The target is a methyltransferase type 11 domain-containing protein from Polycladomyces. Its site combines a β-strand available for backbone pairing with a loop rich in aromatic residues and prolines, bordered by arginines.

Target sequence: MGNARIEGVESRIEIIDADLRSLPLADGSVDVLVSNLVLHNIKGNEARERVVRELVRVLKPGGRIVLCDIGRTGEYLSVLQASGMEAERSGLYFWIYPPVRVVRGVKWSA

Starting minibinder, 91 residues: SVFALAREAATPETDRIIILNAGEIHPLPKGGYQEFVHFLENQLEDKEEKIEFAEEFEKFLKKQLKAAGGKDKRIKKALKEVKKIKKELKQ

Modelled complex:
């Protein structure tokens, strides 16, 4: 399992070297989570879905998630919705490369 | 940019923000549509995703061709190629 590079701006952003399926973060501890070009690299839909559920676990109630990727975004949307989140998926952006869709979600309950 | 996505999602200063990033997104140079034909052919593996991409890309190219007065050979070439790929995917 590859470790994703965590990048950030300012002191609010942390670099974490961890298995994405089991983040070293408490339940409901993160206000905003952004994933860019990461999830499609995970082999197998069950493993990817487990990672998406792990991202939801660490979000605070009212927390927001943004998943930007070249593929599998319908899968991500389904997992977020099954987790009780209010979520939507964009169309493709053809003025940028690689061509991505964005899935945005809000967690209303723990 | 990934930071723009985080900024749109977050309130200032007190938010704990985690960013997972494995790549960069860049503006596409004008007329670079062949990059998306190559992407469709080589970077997507799932048949249903390929069909969805091809349909959206074809609609986009038709809009761009109309805006160009029907006269852009790069758009025409990409449109012909994506129509061929789309037909093959649906057989």
């Amino acid at each position: 399992m590859g470790n994703a590079r965590i990048e950030g701006v300012e002191s609010r952003i942390e670099i974490i070297d961890a298995d994405l399926r089991s983040l070293p973060l408490a339940d409901g501890s993160v206000d905003v989570l952004v994933s860019n070009l990461v999830l499609h690299n995970i082999k197998g839909n069950e493993a990817r879905e487990r990672v998406v559920r792990e991202l939801v676990r660490v979000l605070k109630p009212g927390g927001r998630i943004v998943l930007c990727d070249i593929g599998r975004t319908g899968e991500y949307l389904s997992v977020l919705q099954a987790s009780g989140m209010e979520a939507e998926r964009s169309g493709l952006y053809f003025w940028i490369y690689p061509p991505v869709r964005v899935v945005r979600g809000v967690k209303w309950s723990a | 940019s990934v930071f723009a996505l985080a900024r749109e999602a977050a309130t200032p200063e007190t938010d704990r923000i985690i960013i997972l990033n494995a790549g960069e997104i860049h503006p596409l140079p004008k007329g670079g549509y062949q990059e998306f034909v190559h992407f469709l052919e080589n970077q997507l593996e799932d048949k249903e995703e390929k069909i969805e991409f091809a349909e959206e890309f074809e609609k986009f190219l038709k809009k761009q061709l109309k805006a160009a007065g029907g006269k852009d050979k790069r758009i025409k070439k990409a449109l012909k190629e994506v129509k061929k790929i789309k037909k093959e995917l649906k057989q």

All structures and binding effects described here are computed predictions, not measurements. Residues belong to the binder unless marked as the target's. Each variant is built on and compared with the baseline, the best design so far.

What does Ala10→Arg/Phe57→Leu do? The modelled interface deteriorates. Loop position 10 only grazes target Val32 with either side chain, and Leu57 in helix 3 still meets target Phe94. A smaller side chain may cover that ring less well, but the contacts offer no clear explanation.

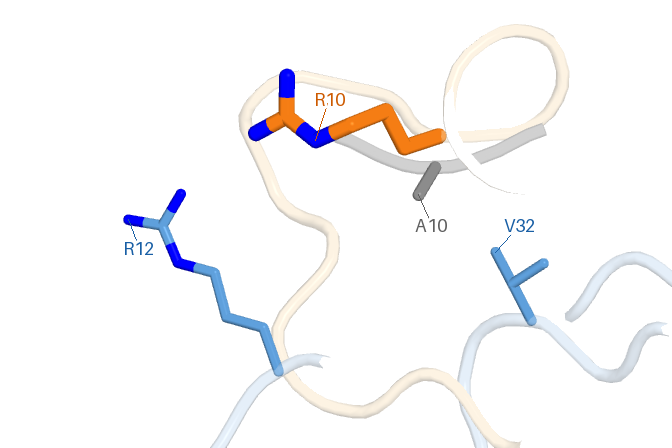
Ala10→Arg near target Arg12 and Val32, with the old side chain gray, the new one orange and target residues blue. The close-ups each come from a single predicted structure, whose polar contacts are dashed; the text goes by what most predictions agree on, which may be fewer bonds.

How does Ile18→Leu/Glu49→Asn/Glu52→Leu/Phe53→Trp fare? It comes out far behind in the prediction. Strand residue 18 keeps its backbone pairing but trades target Leu25 for Leu33. In helix 3, position 49 loses its hydrogen bond to target Arg72, and position 52 its salt bridges to target Arg89 and Arg101. Trp53 reaches target Ile70 but leaves Leu92 and Phe94, suggesting that the larger ring fits poorly, though no substitution is isolated.

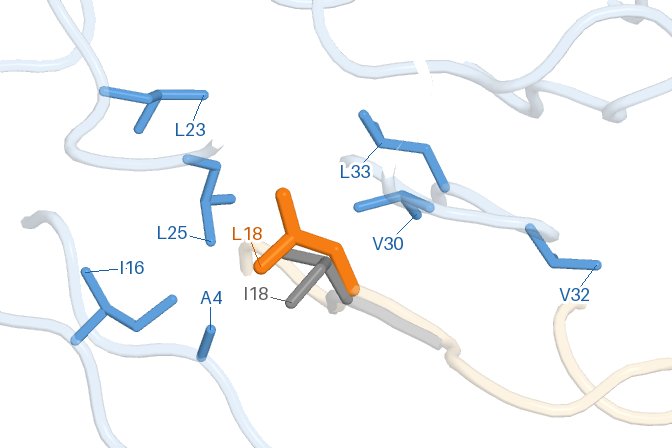
Ile18→Leu among target Leu25, Val30 and Leu33.

What about Leu5→Ala/Phe60→Val? The pair is predicted to be damaging. Leu5 in helix 1 rests on target Val34, Val66 and Cys68, a hydrophobic patch that alanine seems too short to reach. Glu8 also loses its salt bridge to target Arg104, while Val60 retains contact with target Phe94.

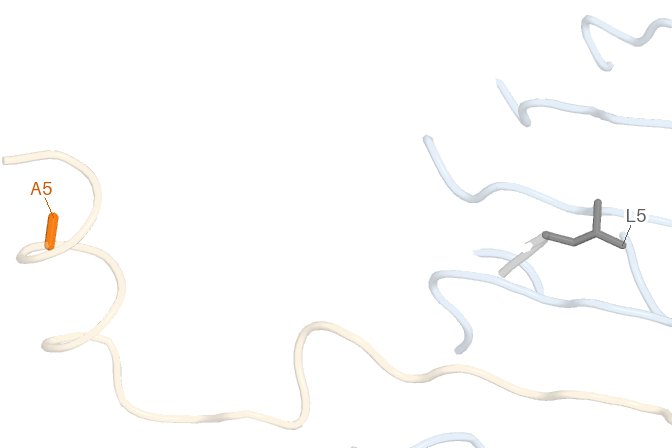
Leu5→Ala with the old binder superimposed and no target residue near enough to draw.

What follows from Phe3→Leu/Val37→Ile? These substitutions are predicted to be tolerated, leaving the baseline in place. Position 3 gives up target Val9, so that contact appears dispensable. Position 37 in helix 2 has no lasting target contact before or after.

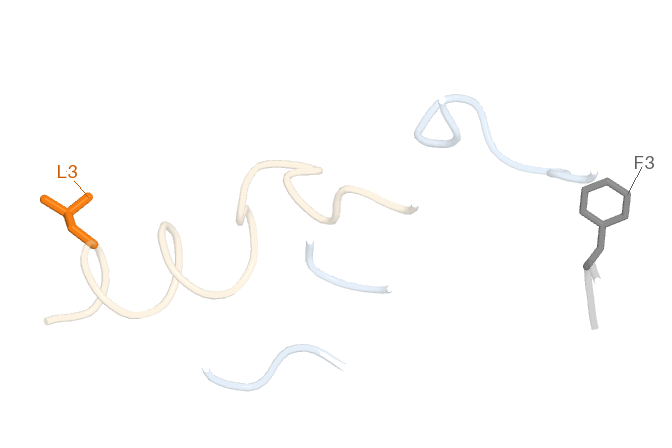
Phe3→Leu with the old binder overlaid and no target residue within drawing range.

How does Ile17→Asp/Ile19→Ala/Phe53→Trp/Glu56→Arg compare? It underperforms severely in silico, and the binder cannot be placed reliably. Plausibly, aspartate is ill suited to replace Ile17 against target Val32, and arginine repels target Arg101, formerly the salt-bridge partner of Glu56. Neither idea can be separated from the changes at 19 and 53.

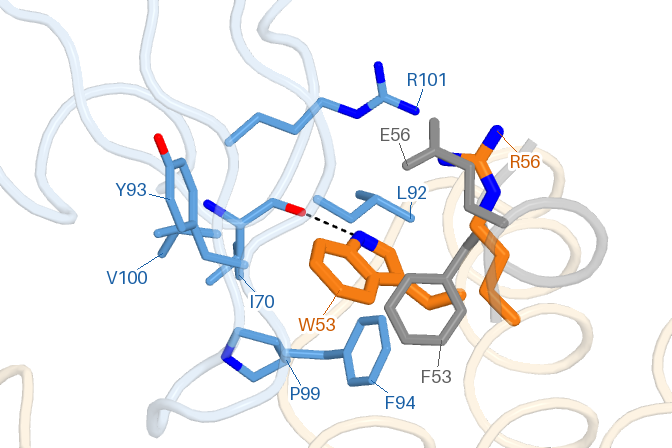
Phe53→Trp/Glu56→Arg with target Leu92, Phe94, Pro99 and Arg101.

What happens with Leu20→His/Ala22→Asn/Glu49→Asp/Glu52→Thr? The variant comes out about level in the prediction and is not kept. His20 leaves the target's Leu20 but hydrogen-bonds to its Ser35 and touches its Ile16, Ala18 and Val38. Asn22 and Asp49 preserve their predecessors' contacts. Thr52 forfeits both salt bridges, which are therefore either minor or offset by gains elsewhere.

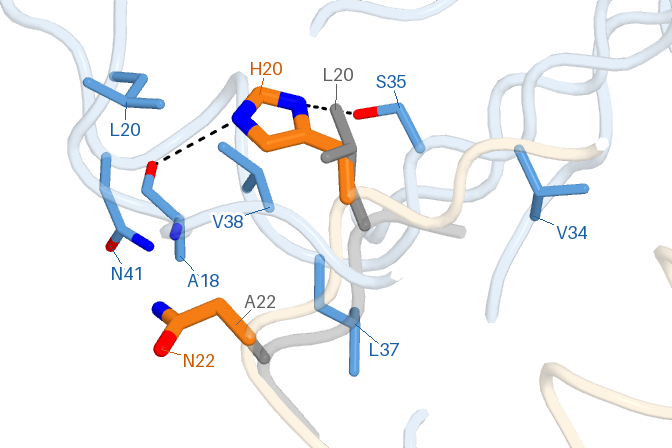
Leu20→His/Ala22→Asn beside target Ala18, Leu20, Ser35 and Val38.

And Phe3→Asn/Phe57→Pro? The modelled interface deteriorates sharply, with no dependable binding arrangement. Proline is the likelier cause: it removes a ring from target Phe94 and lacks the backbone NH that would support helix 3. Position 3 has already accepted leucine, although polar asparagine could behave differently.

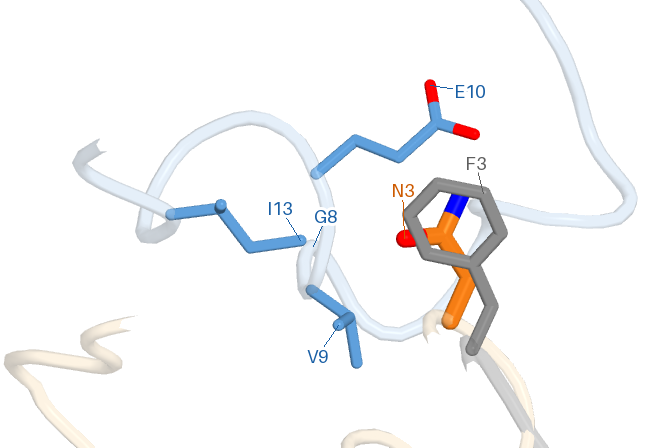
Phe3→Asn with target Val9, Glu10 and Ile13.

Where does Ile17→Leu/Ile25→Tyr/Phe39→Leu/Leu44→Ala land? It comes out behind in the prediction. Tyr25 adds a hydrogen bond to target Asn36, but nearby Leu28 loses its backbone bond to target Trp95, as though the bulky ring displaces the binder's loop. Leu39 also lets go of target Ile70. Leu17 still covers target Val32, and position 44 stays peripheral.

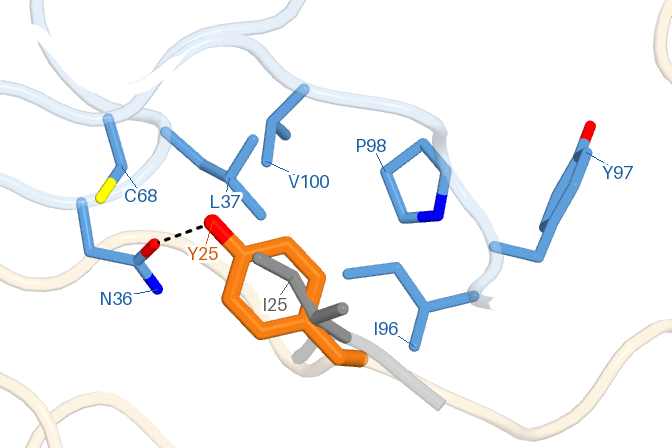
Ile25→Tyr among target Asn36, Leu37, Ile96, Pro98 and Val100.

What is the effect of Phe3→Ile/Ile18→Thr/Phe36→Trp/Glu56→Asp? This set underperforms in silico. The smaller, more polar Thr18 touches target Ile16 instead of Leu25 and Val30. Asp56 holds the salt bridge to target Arg101 but seems too short for the target's Phe94 and Leu92 backbone. These losses may outweigh a new hydrogen bond from Trp36 to target Ile96.

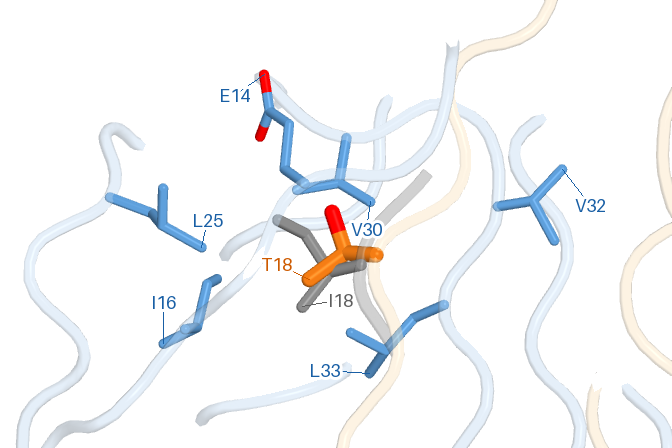
Ile18→Thr near target Ile16, Leu25 and Val30.

How does Ile19→Val/Glu49→Arg turn out? It is predicted to be damaging. Val19 gains a backbone bond to target Glu14, but position 49 loses its bond to the backbone of target Arg72 and now sets a positive charge beside that arginine. Repulsion is a reasonable explanation.

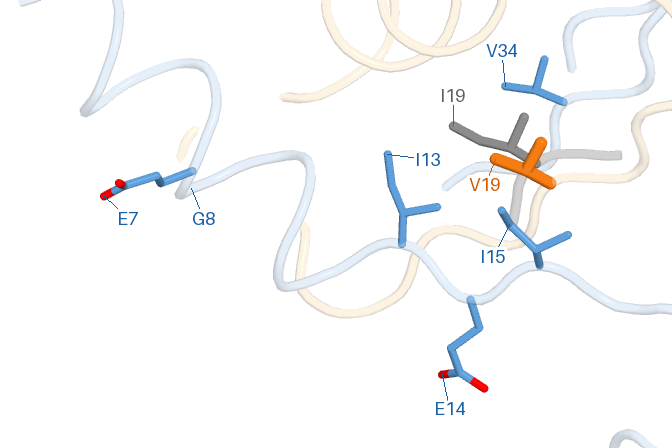
Ile19→Val beside target Ile13, Glu14 and Val34.

What does Leu20→Phe/Ile25→Val do? The modelled interface improves, and this variant becomes the baseline. Phe20 keeps the strand's backbone bonds and extends to target Leu23 and Leu55, probably filling a hydrophobic recess more fully. Val25 stays on target Ile96 and exchanges target Val100 for Pro98. Either substitution may contribute.

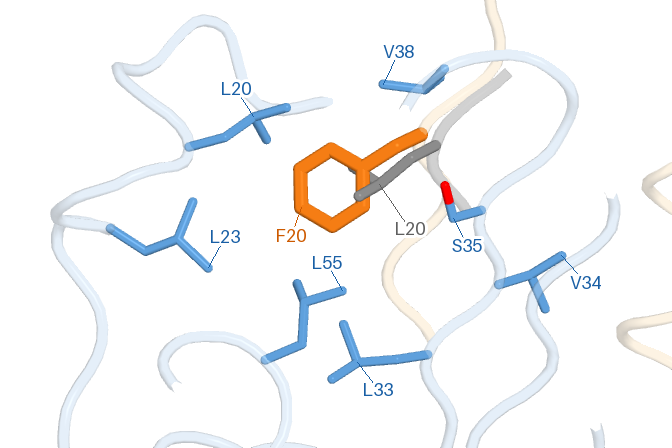
Leu20→Phe among target Leu20, Leu23, Ser35 and Leu55.

What about Arg7→Lys/Thr14→Asp/Ile17→Val/Phe20→Leu? It roughly matches the baseline in silico and is not adopted. Leucine at 20 gives up target Leu23 and Leu55, while Val17 preserves the packing on target Ile13 and Val32. New salt bridges, from Lys7 to target Glu10 and Asp14 to target Arg64, may compensate, or the ring at 20 may matter only modestly.

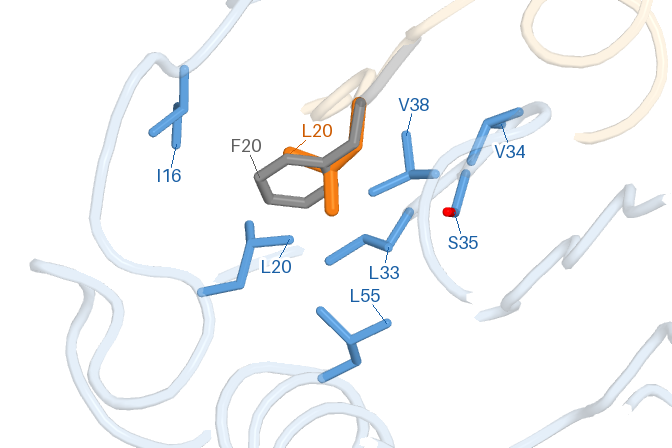
Phe20→Leu near target Leu20, Ser35 and Leu55.

How does Asp15→Lys/Ile17→Lys/Ile19→Leu/Phe20→His fare? It falls far behind in the prediction. The binder shifts, all four positions lose stable contact, and Leu5 leaves target Val34 and Val66. Since histidine at 20 is tolerated in an earlier variant, a stronger suspect is the charge of Lys17, at a position that normally faces target Ile13 and Val32.

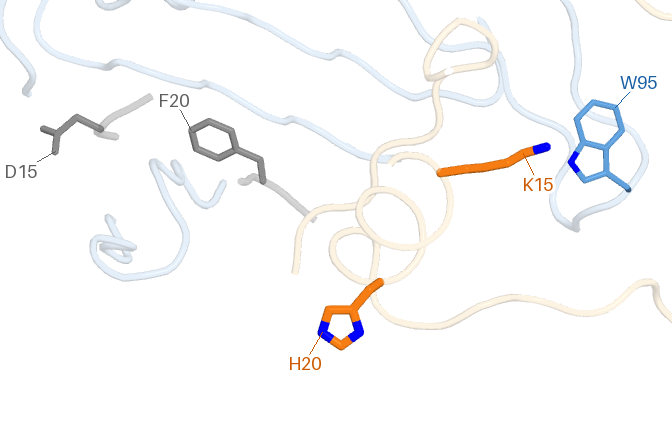
Asp15→Lys/Phe20→His with the old binder superimposed and target Trp95 drawn.

What comes of Ala22→Gly/His26→Lys/Glu35→Leu/Lys83→Arg? The combination is predicted to be advantageous, and all four substitutions join the baseline. Gly22 and Lys26 maintain backbone bonds to target Asn36 and Tyr97, respectively, although glycine no longer touches target Val38. Arg83 makes no steady contact. Leu35 may suit the ring of target Tyr97 better than glutamate does, but no new contact explains the gain.

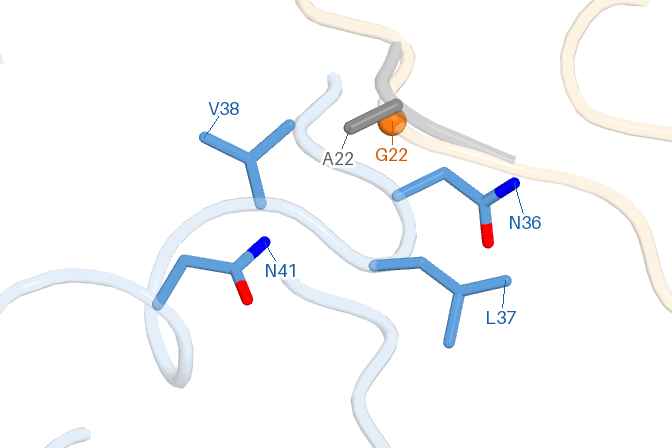
Ala22→Gly beside target Asn36, Leu37 and Val38.

And Ala10→Leu/Asp15→Phe/Ile18→Trp/Ile19→Leu? Here the modelled interface deteriorates greatly. Trp18 retains its backbone pairing, but Leu19 loses the bond to target Glu14, the binder moves, and helix 1 sheds contacts with target Val34, Asn36 and Val66. Added bulk in and around the strand may force the rearrangement.

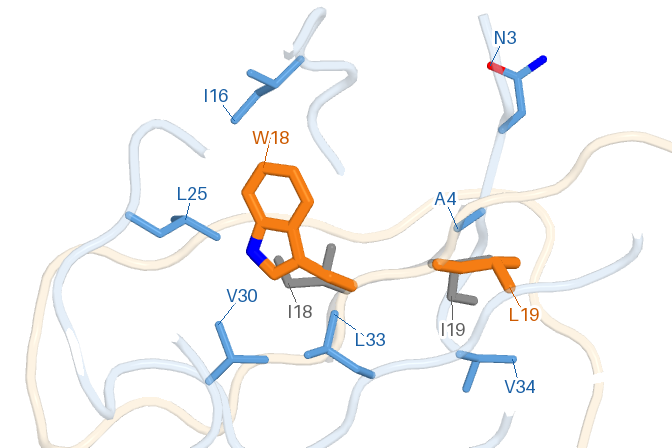
Ile18→Trp/Ile19→Leu among target Ile16, Leu25, Val30 and Val34.

How does Glu24→Gln/Leu28→Gln/Phe39→Tyr/Phe53→Leu compare? In silico, it underperforms by a wide margin. Gln24 remains marginal and Tyr39 adds target Pro98, but Gln28 loses target Tyr97, and Leu53 loses target Phe94 and Pro99. Thinner hydrophobic coverage of the target's aromatic loop is the probable cost.

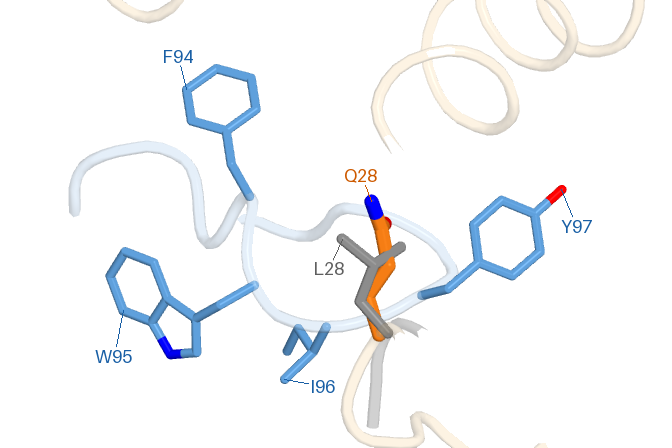
Leu28→Gln against target Trp95, Ile96 and Tyr97.

What happens with Ile17→His/Phe36→Asn? The pair is predicted to be highly damaging. His17 keeps target Val32 but loses target Ile13 and the backbone bonds to target Arg12 and Glu14. In helix 2, Phe36 spans target Phe94, Tyr97 and Pro99, whereas asparagine merely brushes the tyrosine. Both main parts of the interface thus appear to suffer.

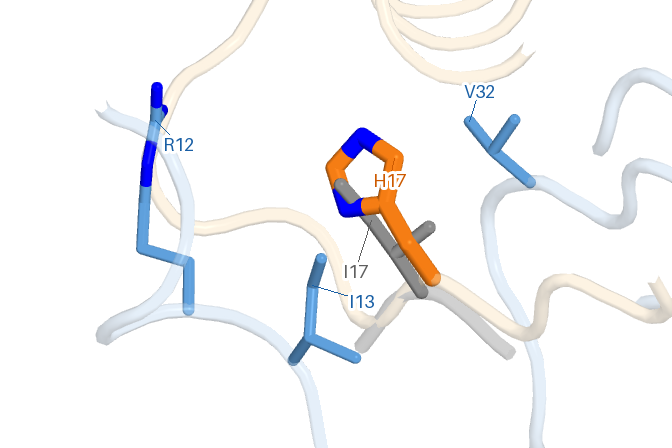
Ile17→His near target Arg12, Ile13 and Val32.

Which design is best overall? The one carrying Leu20→Phe/Ala22→Gly/Ile25→Val/His26→Lys/Glu35→Leu/Lys83→Arg comes out far ahead of the start in the prediction, with a confidently modelled interface.

Final sequence: SVFALAREAATPETDRIIIFNGGEVKPLPKGGYQLFVHFLENQLEDKEEKIEFAEEFEKFLKKQLKAAGGKDKRIKKALKEVRKIKKELKQ

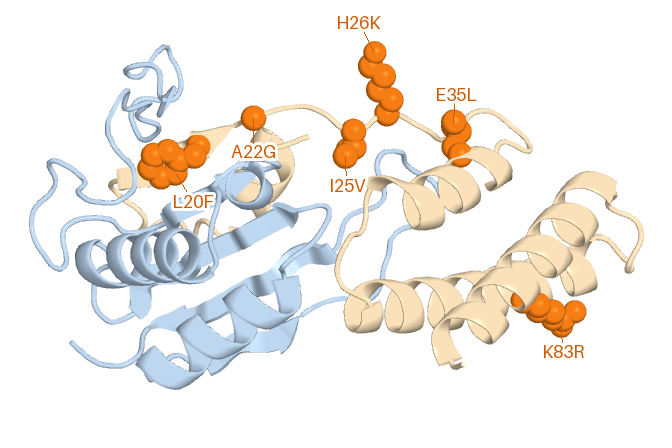
The final complex, with the target pale blue, the binder pale orange and side chains that differ from the start as orange spheres.

What, then, does this target want from a binder? The predictions favor backbone pairing of residues 16–22 with the target's Asp31–Asn36 stretch and its Arg12 and Glu14. They prefer isoleucines at 17–19, with Phe20 reaching the target's leucines, though leucine and histidine can also serve there. Alongside, Leu5 covers target Val34, Val66 and Cys68.

Around the target's Leu92–Pro99 loop, they favor compact Val25, leucines at 28 and 35, and phenylalanines at 36, 39, 53, 57 and 60. An acidic residue suits position 49 near target Arg72, as does glutamate at 56 near target Arg101.

Because substitutions come in groups, the cautions are inferences. The predictions argue against charged or polar residues at 17, threonine or tryptophan at 18, arginine at 49 or 56, proline in helix 3, shortening Leu5 or Phe36, and changing the size of Phe53.